The target is a DUF1857 domain-containing protein from Burkholderiaceae.

Target sequence: MLELTHTLPVNRVNHPELTLEQLWSGLMLRVIEPTLFTVGLDRADILTQTNEGCRRALHFGEHVVHDTVTLVKHHRIEFVTDPTDNAPSGRLLIEVEGEVGDALKLTFSYATEFPEASNDEERGLLEMIKSAYMAADEDTIRIIREHALMVRH

Starting minibinder sequence: MRRRSARELGEELEELLEEARRRRERGEDSPALDFIYNVASIFLSDPWLRGAIRELADAIDFLREMLRRR

Here is the predicted structure of the unmutated complex.
């Protein structure tokens, strides 16, 4: 089991301030138009959708990942992938903390059944994986900010 | 030497997984091969890692080297 939790600020000193509503709209964009956030993702099909979440099919070339998204507006979004014969289910939880300014933060929590490391080499690889998750989270905030602030000129 | 694209890295990962699968089908049975196979499979199926696949370039190379030594 690989578990990772980390928190990132949404607003930065000397940068335009994002509101909670703008942040949430950006998070919803990641749910319904994830191709804007994920470079290798060709297409996302939203199979069902309610106010409480959706079911998705995510196409990476010929590989398709299904997940279930559940949400509480302005508070949290959970993504759970379907297990396959070749890979376990994975879970991402995004939680909104604070409401304004520099108190506004996102906490990202991952849980995926990676094999346990049995030596230092394998532990190093799992640390590289954690770094990749954290980089993806920074990109998510950057893209949300770009869309919400609509850089012009 | 240019950086590999997300698509190229995905193809390398699929090739790595296919090689690991073939070795298991030929009867190779080891904890190290199982680790490589399982990690590569998760890389292909985890949408959040697939979105950060360029950050995984070193990890993919590391897995390939681990497999080559086997």
């Amino acid at each position: 089991m690989l578990e990772l939790t980390h928190t990132l600020p949404v607003n930065r000193v000397n940068h335009p301030e994002l509101t909670l509503e703008q942040l949430w709209s950006g998070l919803m964009l990641r749910v319904i138009e994830p191709t804007l956030f994920t470079v290798g993702l060709d297409r996302a099909d939203i199979l069902t959708q309610t106010n409480e979440g959706c079911r998705r099919a995510l196409h990476f070339g010929e590989h398709v990942v299904h997940d279930t998204v559940t949400l509480v507006k302005h508070h949290r979004i959970e993504f759970v992938t379907d297990p396959t014969d070749n890979a376990p289910s994975g879970r991402l939880l995004i939680e909104v903390e604070g409401e304004v300014g520099d108190a506004l933060k996102l906490t990202f929590s991952y849980a995926t059944e990676f094999p346990e490391a049995s030596n230092d080499e394998e532990r190093g690889l799992l640390e590289m994986i954690k770094s990749a998750y954290m980089a993806a989270d920074e990109d998510t905030i950057r893209i949300i900010r770009e869309h919400a602030l609509m850089v012009r000129h | 030497m240019r950086r590999r694209s997300a698509r190229e890295l995905g193809e390398e990962l699929e090739e790595l997984l296919e090689e690991a699968r073939r070795r298991r089908e030929r009867g190779e049975d080891s904890p190290a091969l199982d680790f490589i196979y399982n990690v590569a499979s998760i890389f292909l199926s985890d949408p959040w890692l697939r979105g950060a696949i360029r950050e995984l370039a070193d990890a993919i190379d590391f897995l390939r080297e681990m497999l080559r030594r086997r």

None of these binders has been made or tested, and every structure and binding effect described is a prediction.

What happens when the starting binder takes F35M, Y37D and L63K together? Its Phe35 rests on the target's Pro115, Glu122 and Leu125, its Tyr37 hydrogen-bonds to Asn86, and its Leu63 touches Leu125.

The variant is predicted to impair binding severely, and no reliable bound structure emerges. Losing aromatic rings and putting a charge beside the target's Leu125 could both hurt, but the effects cannot be separated. The starting design remains the current lead.

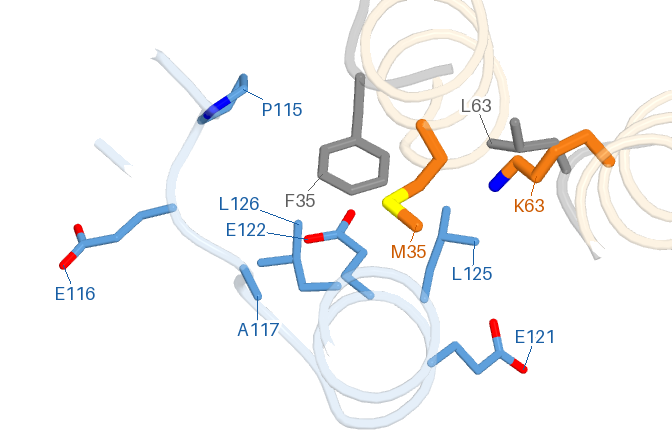
F35M and L63K near the target's Pro115, Glu122 and Leu125, with old side chains in gray, new ones in orange and target residues in blue. These views use one predicted model apiece and draw its polar contacts as dashes; the text follows the consensus of the predictions, so the two can differ.

How does F62L fare, given that Phe62 in the binder's third helix lies against the target's Glu121 and Leu125?

It is predicted to improve binding, and this variant becomes the current lead. Leucine keeps the same partners, so the contacts do not explain the gain. A smaller hydrophobic side chain may simply sit more comfortably against this target helix.

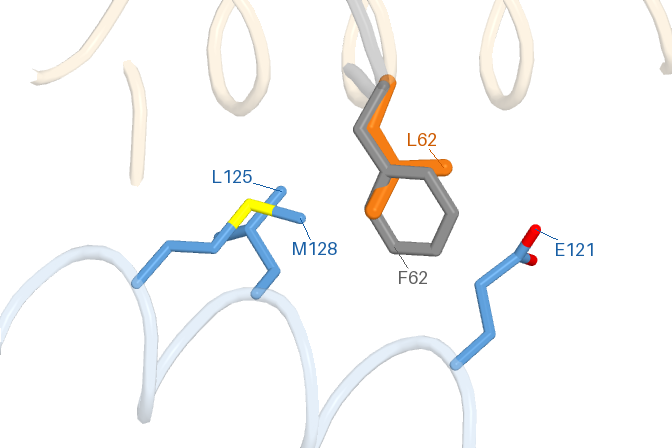
F62L beside the target's Glu121, Leu125 and Met128.

What about W48G, R50F and L62F? The binder's Trp48 nestles among the target's Phe79, Thr81, Gly90, Arg91, Leu92, Tyr110 and Tyr133, while Arg50 leans on Phe60 and Leu62 on Glu121 and Leu125.

The combination is computed to be highly unfavorable. Binder Phe50 adds contact with the target's Val65 and Phe62 with Met128, but Gly48 only grazes the pocket that tryptophan filled. Emptying that largely hydrophobic pocket is probably the main cost, although the variant also undoes F62L.

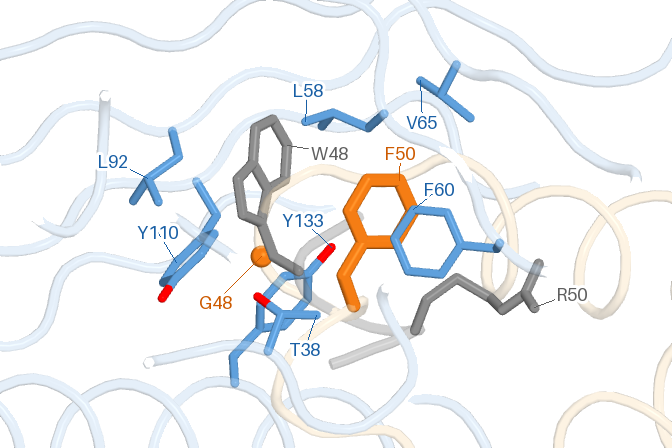
W48G and R50F with the target's Phe60, Val65, Leu92, Tyr110 and Tyr133.

Asp46, in the loop between the binder's second and third helices, touches and hydrogen-bonds to the target's Tyr133. What does D46N do?

The mutation is predicted to impair binding. Asn46 loses the hydrogen bond and only brushes the target's Gly90, Thr112 and Tyr133. Although the two side chains have similar shapes, a charged carboxylate is probably the better acceptor for the tyrosine hydroxyl.

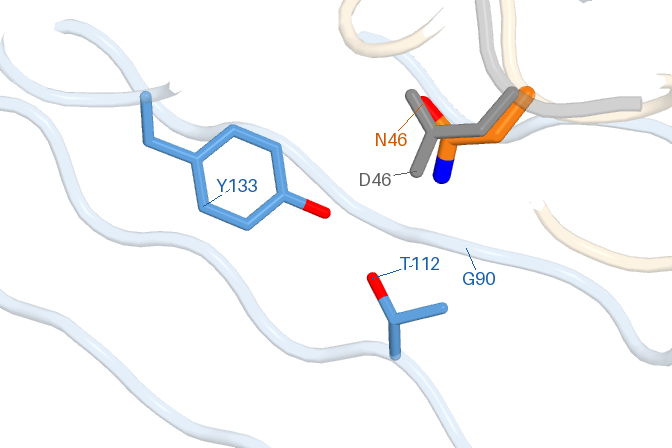
D46N near the target's Gly90, Thr112 and Tyr133.

How does L63N affect the interface, where the binder's Leu63 meets the target's Leu125?

The change is computed to be unfavorable. Asn63 still reaches that leucine, but the binder's Phe35 loses touch with it, and binder Val39 leaves the target's Phe114. A polar amide likely makes a poorer cover for this nonpolar patch.

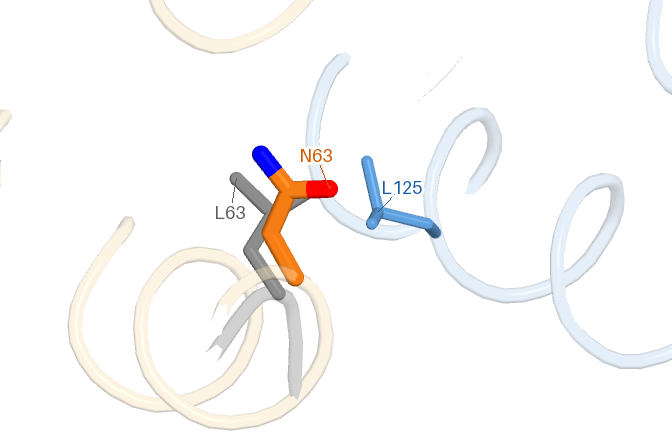
L63N beside the target's Leu125.

The binder's Glu55 lies over the target's Ala132 and Ala135. What follows from removing its charge with E55Q?

Predicted binding is essentially unchanged, and the current lead keeps glutamate. Gln55 touches Ala135 but no longer Ala132. Neither alanine offers a charged partner, which may be why the charge matters little.

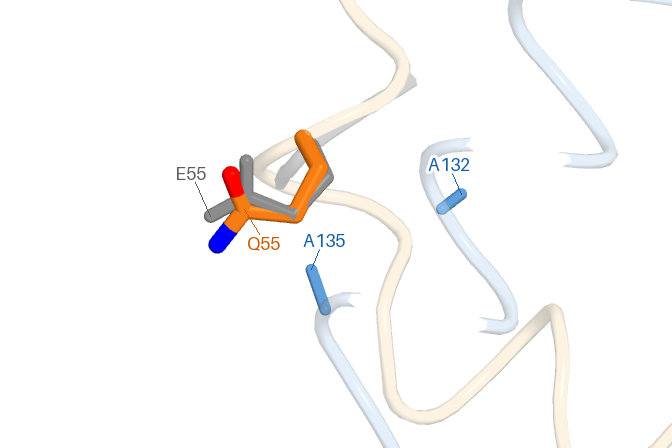
E55Q beside the target's Ala132 and Ala135.

What is the effect of F35W, S45T and D46W? In the current lead, Phe35 contacts the target's Pro115, Glu122, Leu125 and Leu126, Ser45 skims the area around Val65 and Ala87, and Asp46 bonds to Tyr133.

Together they are predicted to impair binding greatly. Binder Trp35 hydrogen-bonds to the target's Glu122, Thr45 bonds to the backbone of Pro88, and Trp46 enters the pocket used by binder Trp48. The binder shifts, and its Tyr37 loses the bond to target Asn86. The added bulk may force a poorer overall fit despite the new bonds.

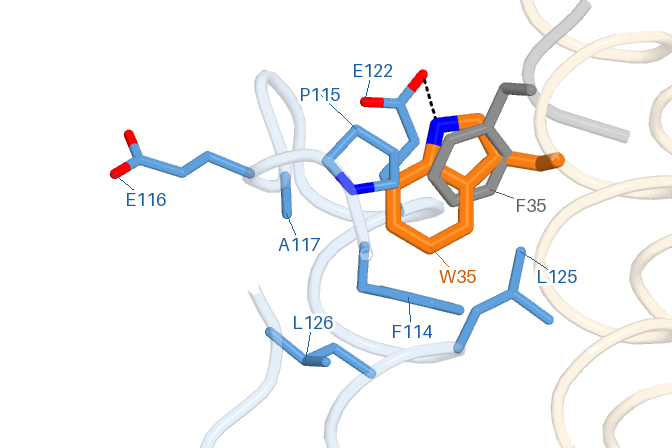
F35W with the target's Phe114, Pro115, Ala117, Glu122 and Leu125.

How do V39E, I42V and R54E work out? In the binder's second helix, Val39 touches the target's Phe114 and Pro115, and Ile42 touches Pro88 and Phe114. Binder Arg54 scarcely reaches the target's Val39.

This set is computed to be strongly unfavorable. Binder Glu39 lies against the target's Phe114 and Leu125, Val42 keeps the isoleucine's partners, and Glu54 makes no lasting contact. A carboxylate on a hydrophobic surface is a plausible culprit, though it is not tested alone.

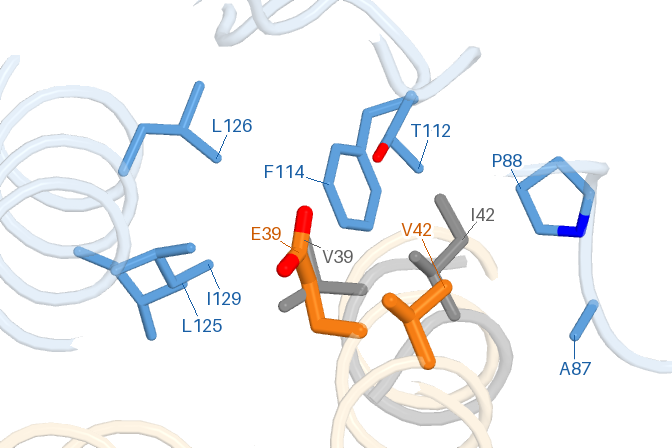
V39E and I42V near the target's Pro88, Phe114 and Leu125.

And R54M by itself, at the binder position that only grazes the target's Val39?

It is computed to be about neutral and is not kept. Met54 has no consistent target partner, suggesting that this position contributes little to the interface.

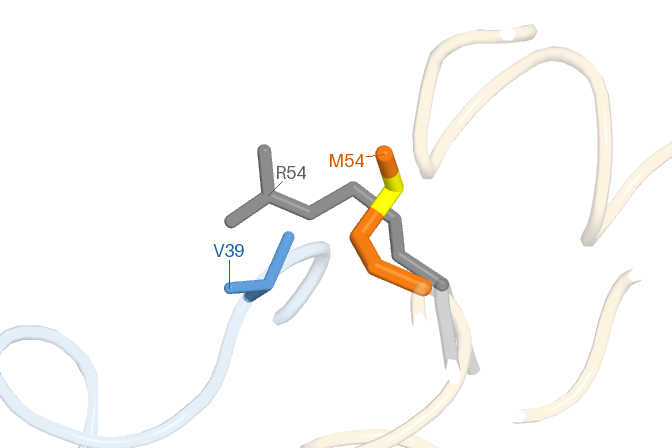
R54M near the target's Val39.

What comes of combining S45N, A52Q and E55Q? The binder's Ser45 lightly touches the target's His63, Val65, Thr81, Thr84 and Ala87, while Ala52 sits on Ala132 and Glu55 on Ala132 and Ala135.

The variant is predicted to improve binding and becomes the current lead, carrying all three mutations along with F62L. Binder Asn45 settles against the target's Val65 and Ala87 and hydrogen-bonds to the backbone of Asp82. Binder Gln52 extends across Ala132, Ala135 and Ala136 to bond with Asp139, and Gln55 touches Ala132. The longer amides at 45 and 52 probably help by reaching polar partners, though this variant cannot divide the credit.

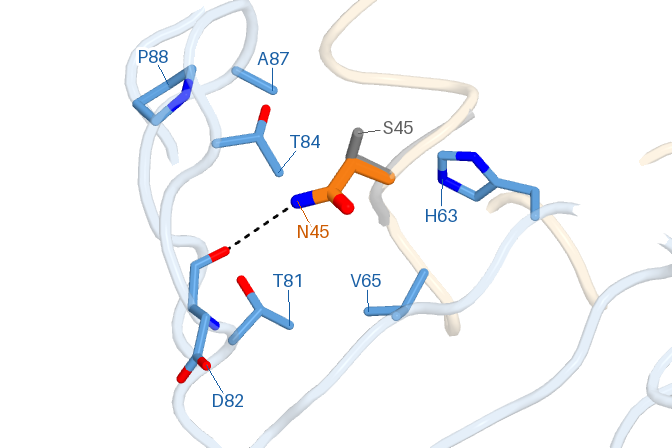
S45N with the target's Val65, Thr81, Asp82 and Ala87.

What does N45S do to this lead, whose Asn45 contacts the target's Val65 and Ala87 and bonds to the Asp82 backbone?

The reversal is computed to be unfavorable. Ser45 makes only glancing contacts and loses the bond, apparently being too short to reach. Because only this position changes, the result supports a contribution from asparagine itself.

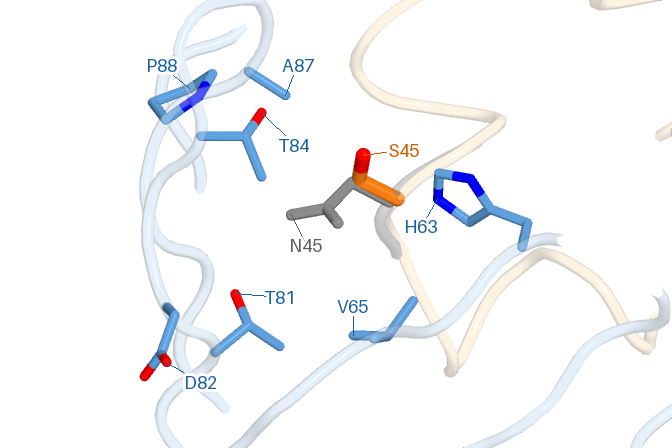
N45S among the target's His63, Val65, Asp82 and Ala87.

How does the binder respond to F35M, L49M and R50A? Its Phe35 lies on the target's Pro115, Glu122 and Leu126, its Leu49 on Ile129 and Tyr133, and its Arg50 on Phe60.

The mutations are predicted to impair binding drastically, leaving no trustworthy model of the complex. Flexible methionines and a short alanine may loosen several packing sites at once. F35M also appears in the earlier variant without a reliable structure, which makes it suspect without proving it responsible.

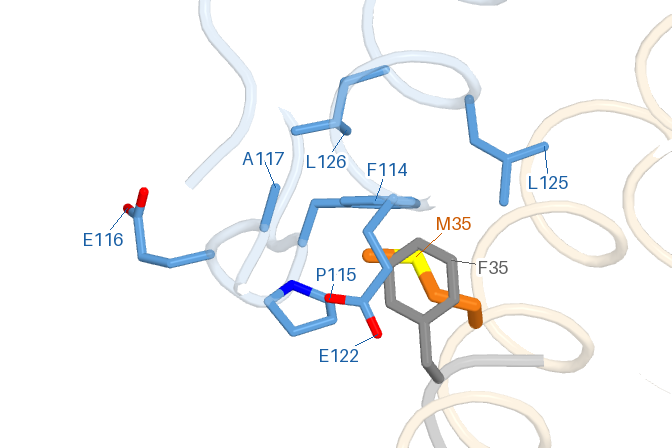
F35M near the target's Pro115, Glu122, Leu125 and Leu126.

What about N45P, at the end of the binder's second helix, where asparagine meets the target's Val65, Ala87 and Asp82 backbone?

Proline is computed to be very unfavorable. It keeps only the Ala87 contact, and the neighboring binder Leu44 loses its backbone hydrogen bond to the target's His63. Proline cannot donate a hydrogen bond, and its ring probably distorts the local backbone as well.

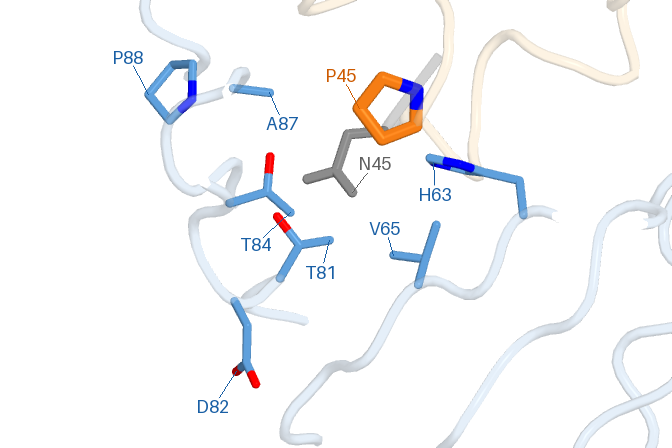
N45P among the target's His63, Val65, Asp82 and Ala87.

What results from I42M, P47L and L62M? The binder's Ile42 touches the target's Pro88 and Phe114, Pro47 fits against Leu58, Phe60, Val65 and Thr81, and Leu62 meets Glu121 and Leu125.

A large loss of binding is predicted. Binder Met42 trades Pro88 for Thr112 and Met62 keeps its partners, but Leu47 finds no stable contact, and the bond from binder Leu44 to target His63 disappears. Proline may both fit this patch and shape the start of the third helix, though the other mutations could share the blame.

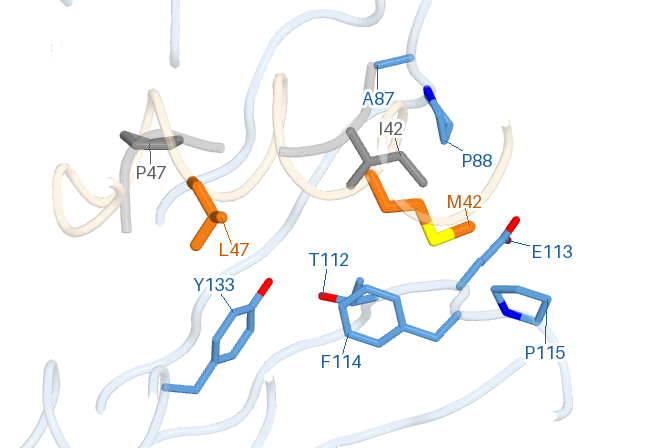
I42M and P47L with the target's Pro88, Thr112, Phe114 and Tyr133.

How do I42F, D46N and R50F fare together? Binder Ile42 rests on the target's Pro88 and Phe114, Asp46 bonds to Tyr133, and Arg50 lies against Phe60.

They are computed to be markedly unfavorable. Binder Phe42 leaves Pro88 and spreads over Thr112, Phe114, Ile129 and Tyr133, Asn46 holds the Tyr133 bond this time, and Phe50 adds Gly40. Meanwhile, binder Pro47 and Trp48 each lose some contact. The extra rings may crowd those neighbors, and D46N is already unfavorable alone.

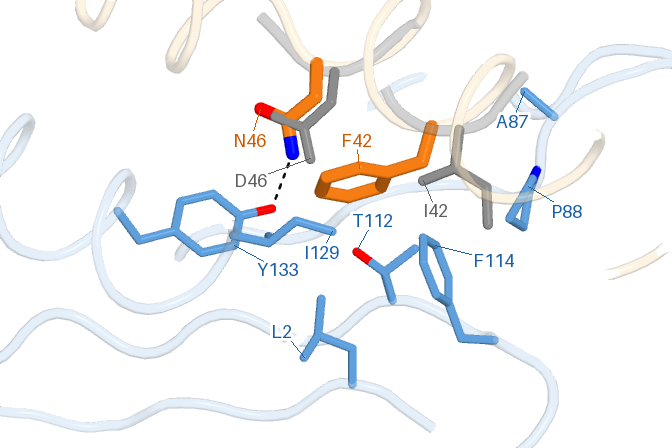
I42F and D46N near the target's Pro88, Thr112, Phe114, Ile129 and Tyr133.

The binder's Leu62 sits against the target's Glu121 and Leu125. What is the effect of L62K?

It is predicted to impair binding. Lys62 keeps both partners and forms a salt bridge with Glu121, but binder Leu56 and Ala59 lose contact with the target's Met128. A probably exposed ion pair seems not to make up for poorer packing along the helix.

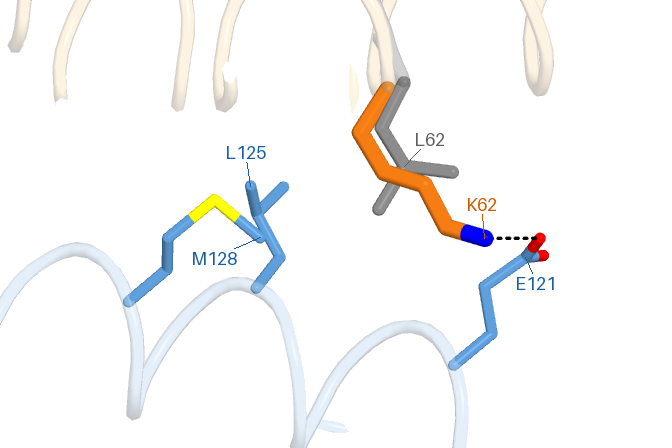
L62K beside the target's Glu121, Leu125 and Met128.

What happens with Q55E, where the binder's Gln55 touches the target's Ala132?

The computed effect is negligible, and glutamine stays. Glu55 makes no persistent contact. With the swap neutral in both directions, E55Q probably added little to the earlier triple mutation.

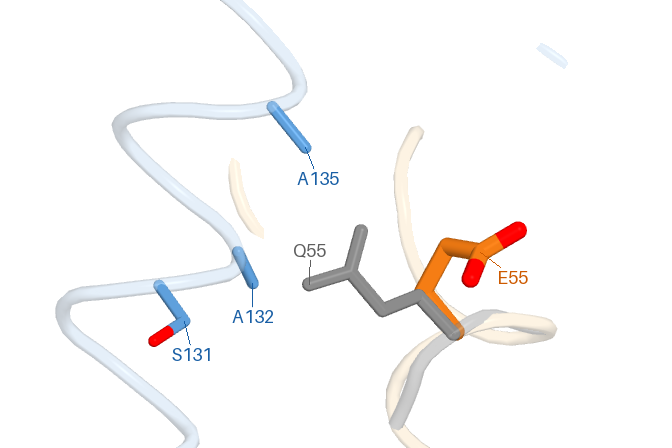
Q55E near the target's Ser131, Ala132 and Ala135.

What does A59K do where the binder's Ala59 faces the target's Met128?

The mutation is predicted to impair binding sharply. Lys59 still touches Met128, but binder Leu56 no longer does. That small change in contacts hardly explains so large an effect, though a long, charged side chain may fit badly between closely packed helices.

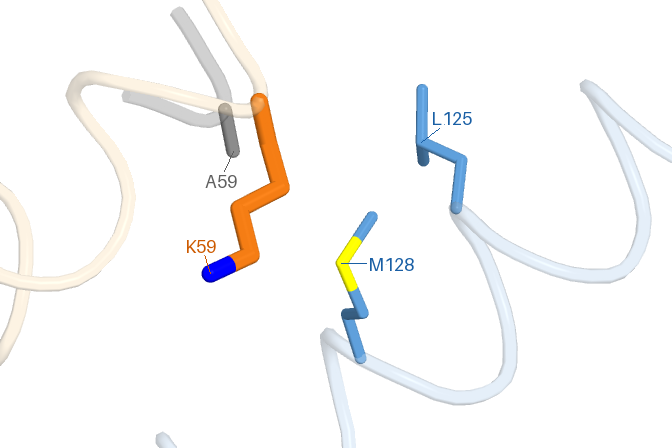
A59K beside the target's Leu125 and Met128.

The best design overall carries S45N, A52Q, E55Q and F62L. It is predicted to bind far better than the starting design, and its interface is modelled with confidence.

Final minibinder sequence: MRRRSARELGEELEELLEEARRRRERGEDSPALDFIYNVASIFLNDPWLRGQIRQLADAIDLLREMLRRR

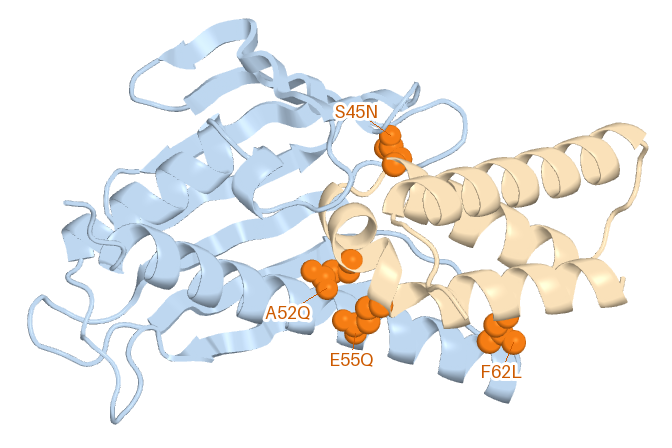
The whole final complex, with the target in pale blue, the binder in pale orange and the side chains that differ from the start as orange spheres.

Against this target, the predictions favor a hydrophobic core bordered by well-placed hydrogen bonds. The binder's Trp48 fills the pocket lined by the target's Phe79, Leu92, Tyr110 and Tyr133, with Pro47 beside it. Binder Phe35, Val39, Ile42 and Leu49 cover the nonpolar surface around target Phe114, Pro115 and Ile129. These residues appear worth keeping, although they were changed only in combinations. Along the target's Leu125 and Met128, the preferred binder residues are a small alanine at 59 and leucines at 62 and 63.

Among polar positions, the predictions favor binder Asp46 for the target's Tyr133 and Asn45 for the Asp82 backbone. Binder Gln52 may help by reaching Asp139, while positions 54 and 55 tolerate the single swaps tried. The changes to avoid are lysine at 59 or 62, asparagine at 46 or 63, serine or proline at 45, and probably emptying the tryptophan pocket or adding large rings at 42 and 46.